# Mutating a helical minibinder against calmodulin

The target was calmodulin, a calcium-sensing protein, from Macrostomum lignano.

Target sequence: MKINQNLMDALKISDEELEELKEAFAIFDQDKSGFIEPQELRHILQVLGQNPTKAEIDSIIAEADVIVIDGKIDFNEFARIMKSNYKFKSASEMDNELMSAFQVFDRDSNGYISRQELEFVLTSIGERLTSEEVDEMFRFADTNEDGRISYKEFVVLFNHSFKGSFA

Its site was mostly helical, with hydrophobic side chains bordered by many acidic ones. The binder, an 87-residue miniprotein, initially met this surface mainly through its second and third helices.

Starting binder: PLKTEEEVVEVLRDAFRKLMAEELRRARRRPGGGPAYRWLFVLFRLFVLPELEENAENFPDLSEEQIEQILKFQFRRFQRRFARYFQ

Computed backbone of the complex, before any changes:
């Protein structure tokens, strides 16, 4: 797959967005030819969490068909189409998701997650963790060791745990 | 042959279980990695997996391998998003 970095810069595609687009493209470039069929744009938009109307999908495919001579789309054409037509999730949408996650656990809305609330939610969603595994999760999040998980501790859990630590 | 919606959901759920097992084994090599990834997978199961299952009707023509790749893509995407927006 040949990537035109000058084009990515001109389109103002961030490194994170570029990596996301490369991964999505690769799912449908199964023969690793560096090309996908225009019809795969529908699947890719759906994989990226968008629910475009049929008319929106047809317009995007028609746009792709106009610029492709051999009926196929390379990664650079794909990136241009996606930057024009795909809306990346905003920071405020992610903040809302984090608060919603906390509220699933904080069932009495007192601003804290108890060990009992954690275990209740895990059981409700069908997680089959041992009591020891639940304790480990709880202790990991309860950084001030006061026997409960505040929203601040919940947020810190993700600030430290995901960036670089899991790669 | 096209898959039913239920068949796609089962492939997604199987892929999730396999991904969780693989990533937890890897994460336990680091202090705190195990419980950190358990939190990540619980949140993924609560907020991302149901959306994928709701979209299962859109994937009847995809191979099991492609559906598994979609699940792995969504997990990596979720992981990166959380790391970026928690600052």
């Amino acid at each position: 797959m040949k990537i035109n970095q000058n084009l990515m810069d001109a389109l103002k595609i961030s490194d994170e967005e570029l990596e996301e687009l490369k991964e999505a493209f690769a799912i449908f470039d199964q023969d690793k030819s560096g090309f996908i069929e225009p019809q795969e744009l529908r699947h890719i938009l759906q994989v990226l969490g968008q629910n475009p109307t049929k008319a929106e999908i047809d317009s995007i495919i028609a746009e792709a068909d106009v610029i492709v001579i051999d009926g196929k789309i390379d990664f650079n054409e794909f990136a241009r189409i996606m930057k024009s037509n795909y809306k990346f999730k905003s920071a405020s949408e992610m903040d809302n998701e984090l608060m919603s996650a906390f509220q699933v656990f904080d069932r009495d809305s007192n601003g804290y997650i108890s060990r009992q609330e954690l275990e209740f939610v895990l059981t409700s969603i069908g997680e089959r963790l041992t009591s020891e595994e639940v304790d480990e999760m709880f202790r990991f999040a309860d950084t001030n060791e006061d026997g409960r998980i505040s929203y601040k501790e919940f947020v810190v859990l993700f600030n430290h745990s995901f960036k670089g630590s899991f790669a | 042959p096209l898959k039913t919606e239920e068949e796609v959901v089962e492939v997604l759920r199987d892929a999730f279980r396999k991904l969780m097992a693989e990533e937890l084994r890897r994460a336990r090599r680091r202090p705190g990695g195990g419980p950190a990834y358990r939190w990540l997978f619980v949140l993924f199961r609560l907020f991302v997996l149901p959306e994928l299952e709701e979209n299962a009707e859109n994937f009847p023509d995809l191979s099991e391998e492609q559906i598994e790749q979609i699940l792995k893509f969504q997990f990596r995407r979720f992981q990166r998003r959380f790391a970026r927006y928690f600052q």

All structures here were modeled, so every effect on binding should be read as a prediction, not a measurement. Each candidate was made by mutating the working design, the best binder up to that point, and was compared with it.

1. Once G34R and A83E were made, the predicted interaction with the target stayed about the same. Neither binder position had held a steady contact. R34, in helix 2, formed a salt bridge with target E136, while E83, in helix 3, only grazed the target's tail around F162 and F166. The added contacts brought no clear benefit, and neither mutation was kept.

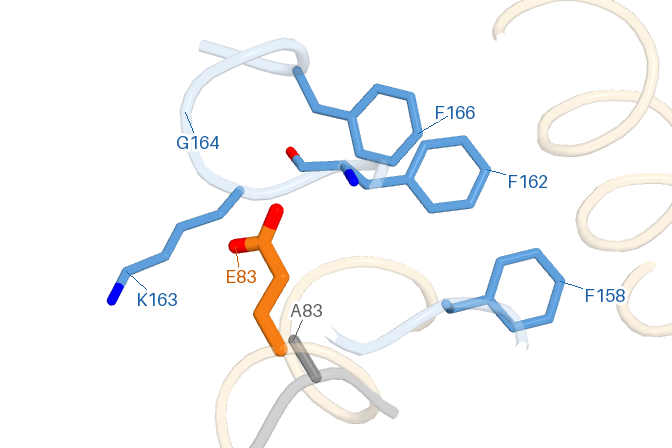
A83E near target F162, K163 and F166, with the old side chain gray, the new one orange and target residues blue. Throughout, dashed lines are the polar contacts of just the one model drawn; some don't hold up in repeat predictions, and the text doesn't count them.

2. Under P35R and L40A, the modeled interface became weaker. Arginine lay against target E136 and F140, as proline had, without forming a salt bridge. Binder position 40 made no steady contact either way, but binder R45 lost target I125. Losing a proline suited to the start of helix 2, or a leucine supporting the fold, may have been costly.

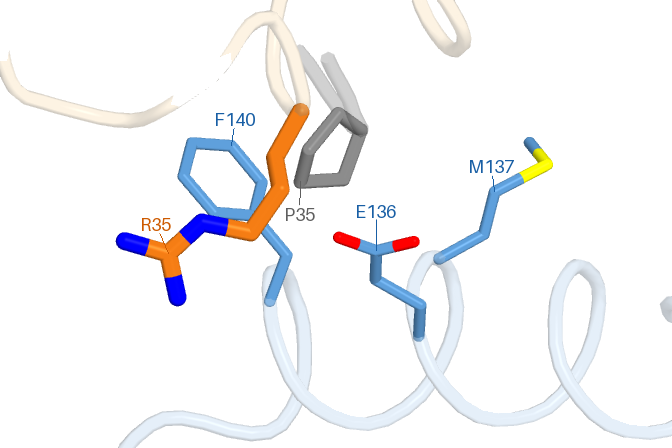
P35R with target E136, M137 and F140.

3. In this binder, I70V did not appreciably alter predicted binding. Valine reached the same target residues from helix 3, I27 and V47, so this hydrophobic patch apparently tolerated the loss of a methyl group. The working design retained isoleucine.

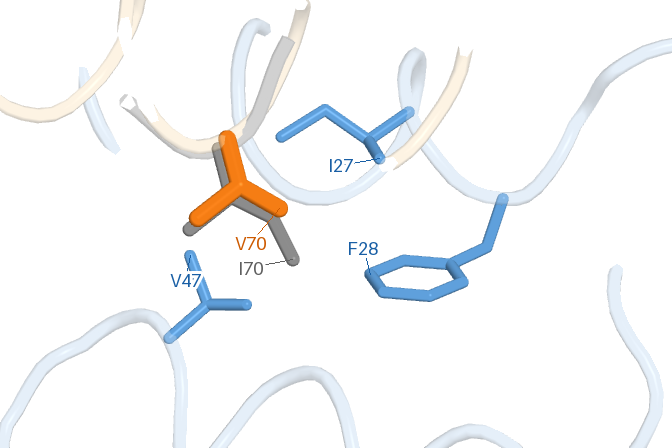
I70V with target I27, F28 and V47.

4. With P35K and N58D in place, the computed interaction was undermined. Lysine preserved proline's contacts with target E136 and F140. D58, late in helix 2, added a hydrogen bond to target Q46, but its binder neighbor F59 lost target V47. That lost packing or the missing proline could have outweighed the new bond.

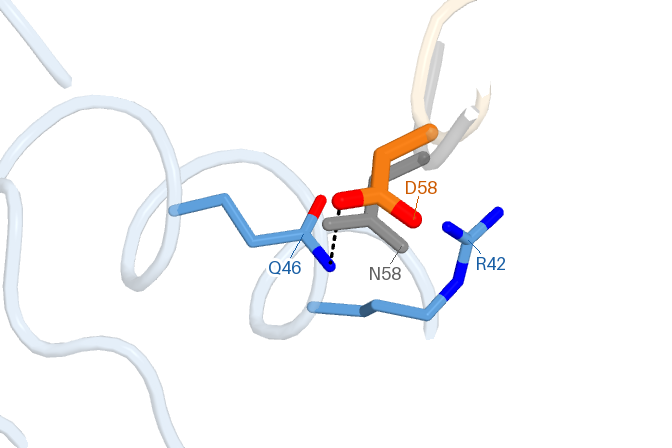
N58D with target R42 and Q46.

5. Under F16R and F47L, the interface was predicted to become stronger. F16, in helix 1, had made no steady target contact, whereas arginine formed a salt bridge with target E127. In helix 2, leucine kept the contact with target A101 and added E97, which also paired with binder R81. Charge complementarity and a better-fitting side chain were both plausible contributors. The pair entered the working design.

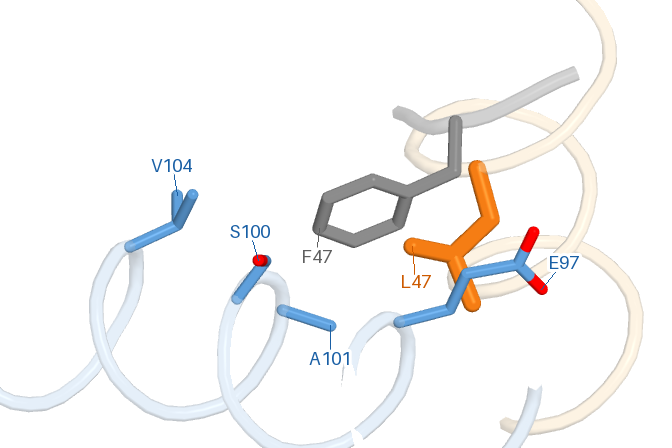
F47L with target E97, A101 and V104.

6. E51K left predicted binding essentially unchanged. This helix 2 glutamate had only brushed target G49 and N51. Lysine formed a salt bridge with target E97 but also approached the like charge of target K89, so attraction and repulsion may have canceled. It was not adopted.

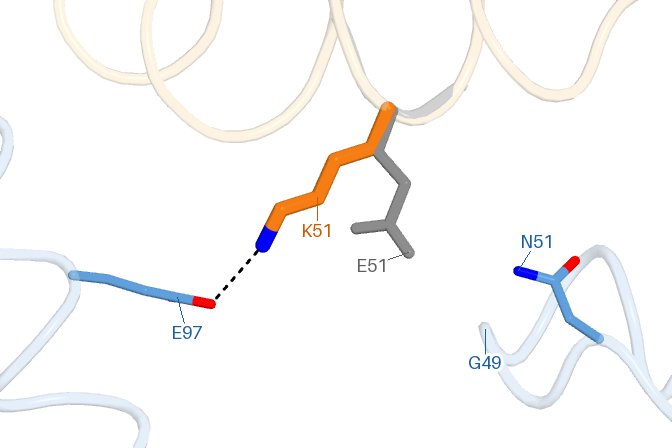
E51K with target G49, N51 and E97.

7. Once R30K and Q79E were made, the modeled interaction was preserved. The binder's loop residue 30 lost its packing against target F166, and position 79 in helix 3 lost a glancing contact with target F162. Salt bridges from binder R76 and R81 also disappeared, suggesting that these peripheral contacts were dispensable. The working design stood.

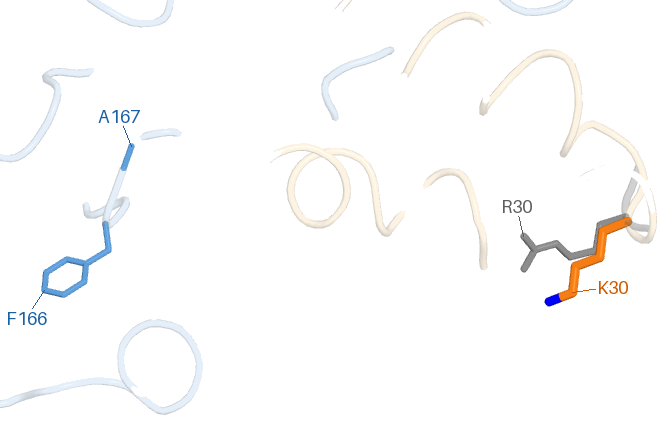
R30K with target F166 and A167.

8. Under L46M and R81K, the predicted interface became neither stronger nor weaker. Methionine in helix 2 added target A101 and V104 to leucine's partners, F105 and I125. Lysine in helix 3 retained target M94 but gave up both the salt bridge to target E97 and the close approach to target K89. Gains and losses may have balanced, and neither mutation was retained.

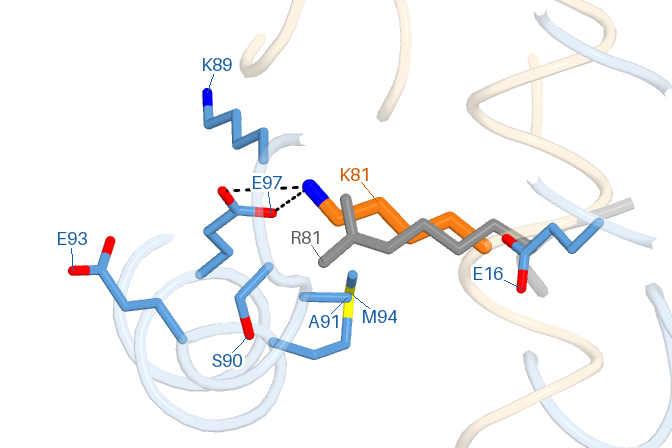
R81K with target K89, M94 and E97.

9. In this binder, P35Y and A36V reduced predicted binding. Tyrosine still met target E136 and F140, and valine added target S161 to alanine's contact with F140. However, binder R38 lost its packing against target E133. Extra bulk at the start of helix 2 may have disturbed how it sat.

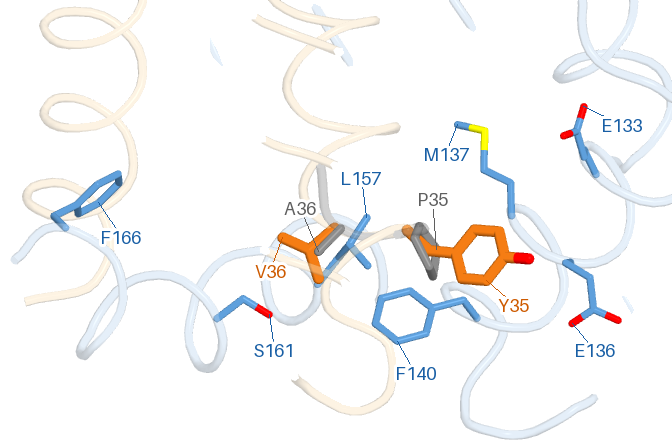
P35Y and A36V with target E133, E136, F140 and S161.

10. After Q74D and Q87S, the computed interaction remained about level. Q74, in helix 3, had hydrogen-bonded to the backbone of target V47, which the shorter aspartate scarcely reached. The binder's last residue skimmed target K163 in either form. Binder Q66 gained a hydrogen bond to the backbone of target I27, perhaps compensating. Both glutamines stayed.

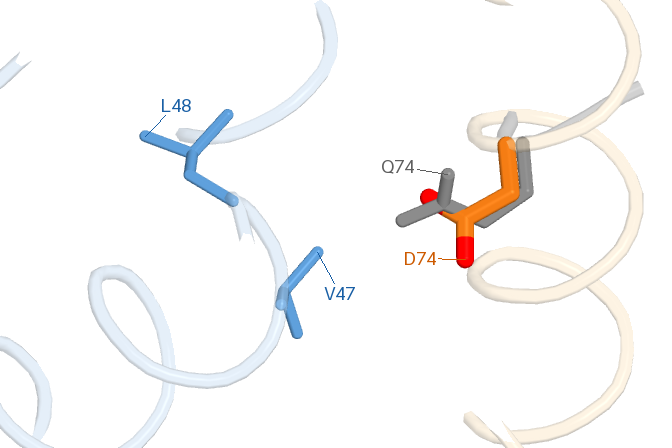
Q74D with target V47 and L48.

11. Under A83E alone, the modeled interface became stronger. Alanine had by now rested against target F162, whereas glutamate lay against target F166. That phenylalanine also gained packing from binder L40 and a backbone hydrogen bond from binder Y37, so the benefit may have come from repositioning the target's tail. The mutation was carried forward. Candidate 1 had included it without gain, but alongside G34R and in an earlier working design.

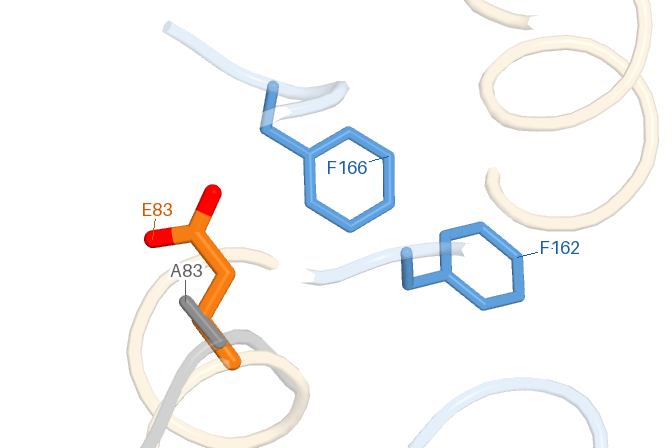
A83E with target F162 and F166.

12. L43V and F82I boosted predicted binding. In helix 2, leucine had contacted target F158, and the smaller valine also reached target A101 and F154. In helix 3, isoleucine retained target M94 and F158 while releasing F162 and F166. Binder W39 regained target I149 and binder L46 gained target V104, although binder Y37 and L40 lost their F166 contacts. Smaller branched side chains may have let the helices settle more closely. Both joined the working design.

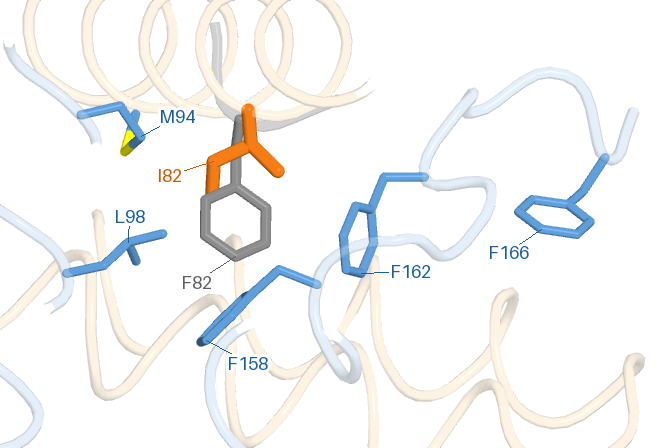
F82I with target M94, F158, F162 and F166.

13. Once N55Q and N58F were made, the predicted interaction held steady. Late in helix 2, N55 had hardly touched target N51, whereas glutamine hydrogen-bonded to it and to the backbone of target Q46. Phenylalanine lay against Q46 as asparagine had. New hydrogen bonds may have offered little over those available from water, and the pair was set aside.

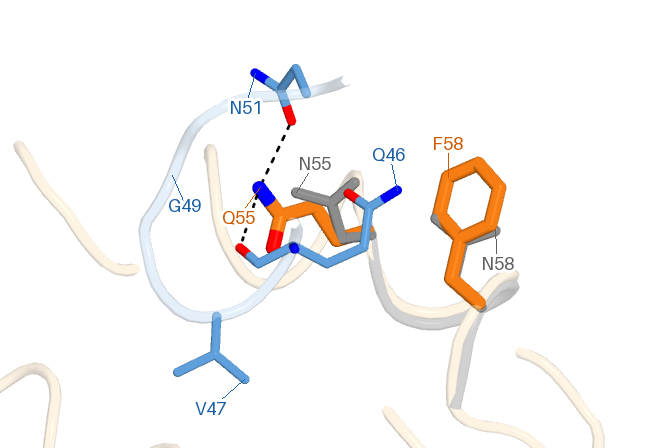
N55Q and N58F with target Q46, V47 and N51.

14. Under E54R, the computed interface was neither stronger nor weaker. Neither side chain made a steady target contact from this helix 2 position. Adding positive charge without a nearby partner apparently achieved little, even against an acidic target, and glutamate remained.

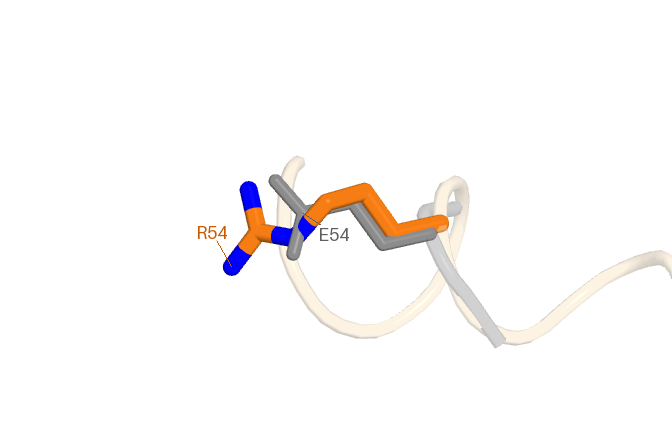
E54R, with no target residue close enough to be drawn.

15. In this binder, P35L and R45N lowered predicted affinity. Leucine added target M137 to proline's contacts. In helix 2, R45 had formed a salt bridge with target E127 and a hydrogen bond to the backbone of target I125; asparagine lost both and merely lay against I125. Binder R38 also lost its salt bridge with target E133. These polar losses offered a likely explanation, although the proline's removal could have contributed.

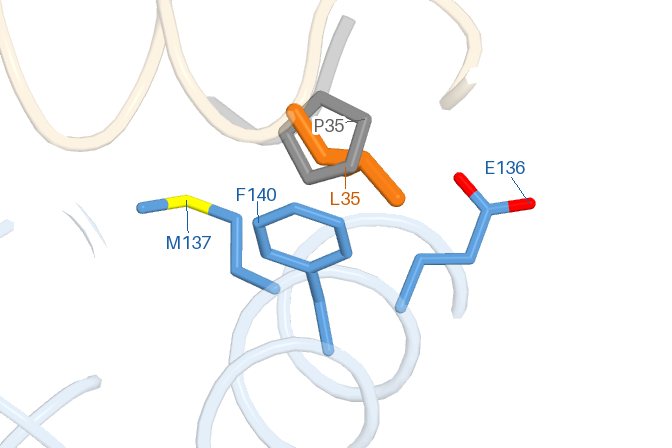
P35L with target E136, M137 and F140.

16. With G32L and Q69N, the modeled interaction was weakened. In the loop before helix 2, leucine only skirted target F140 and H160, much as glycine had, and may have restricted the backbone. In helix 3, the shorter asparagine lost glutamine's hydrogen bond to target Q30 and most of its contact with target I27. Either change could have been responsible.

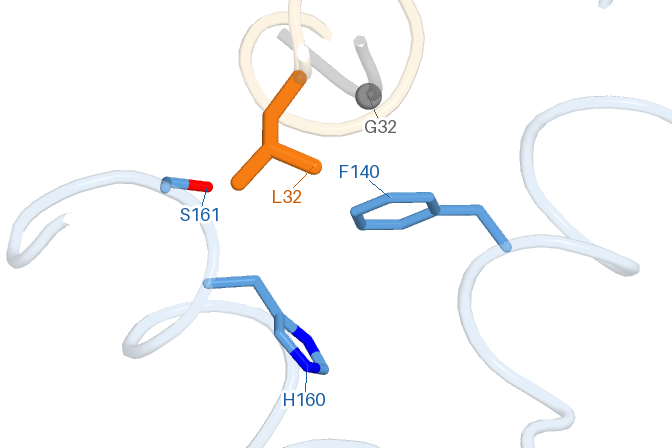
G32L with target F140, H160 and S161.

17. Under R26K and Q79M, the interface kept about the same predicted strength. In helix 1, lysine traded a faint contact with target F166 for a hydrogen bond to the backbone of target S165. Methionine rested against target F162, which glutamine had only grazed. These additional tail contacts seemed to add little, and neither mutation was kept.

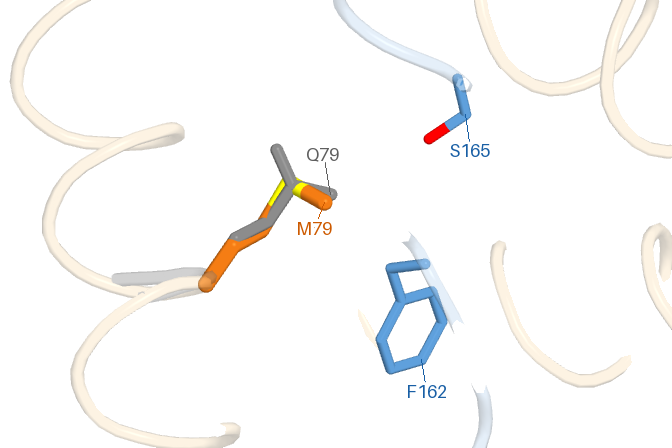
Q79M with target F162 and S165.

18. In this binder, I82Q and F86S reduced predicted binding. Near the end of helix 3, glutamine kept target F158 but lost M94. Serine retained only target N159, giving up phenylalanine's packing against V155 and F158. Binder F59 and Q66 also lost contacts farther away. Polar side chains probably left this hydrophobic patch poorly covered.

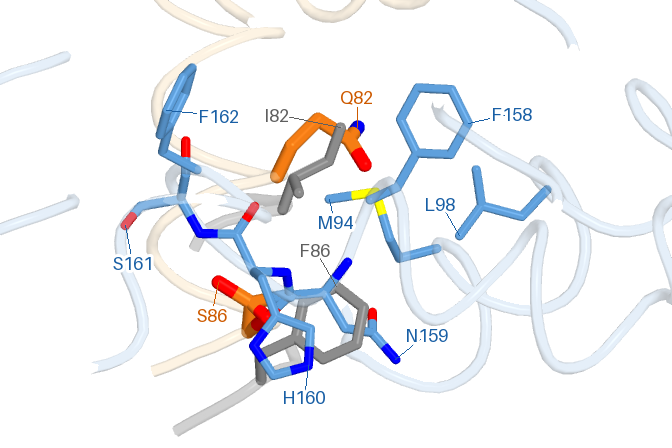
I82Q and F86S with target M94, F158 and N159.

The best design overall was candidate 12, carrying F16R, L43V, F47L, F82I and A83E. It was predicted to bind far better than the starting binder, and its modeled interface was a confident one.

Final binder: PLKTEEEVVEVLRDARRKLMAEELRRARRRPGGGPAYRWLFVVFRLLVLPELEENAENFPDLSEEQIEQILKFQFRRFQRRIERYFQ

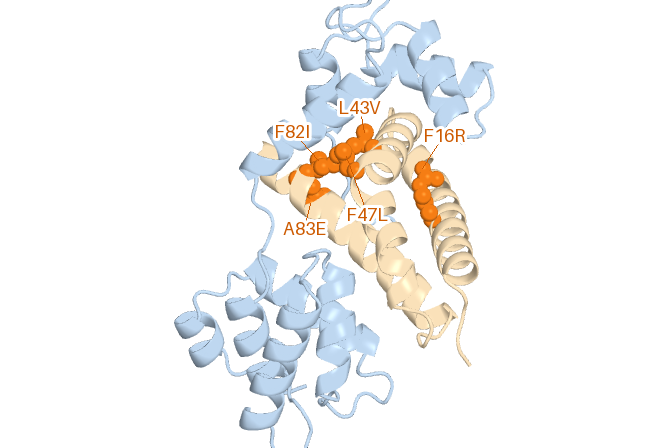
The final complex, with the target pale blue, the binder pale orange and side chains differing from the start shown as orange spheres.

Taken together, the predictions favored a hydrophobic center with well-placed charges around it. Binder W39, never mutated, sat among target F105, L118, M137, F154 and F158. Around it, the favored side chains were modest aliphatic ones at binder positions 43, 46, 47 and 82, with an aromatic at 86. Binder I70, for which valine also served, and F73 covered the patch around target I27 and V47.

At the rim, the favored design paired binder R16 and R45 with target E127, R38 with target E133, and R77 with target E20. It also had glutamine at binder position 69, long enough to reach target Q30, and glutamate at 83, whose benefit appeared to be indirect.

The predictions argued against polar replacements at binder positions 82 and 86, shortening R45 or Q69, and replacing G32 or P35. Every candidate lacking that proline fared worse, although each of these unfavorable changes came paired with another mutation, so none was isolated. Extra charges or hydrogen bonds at the edges were often not enough to improve predicted binding.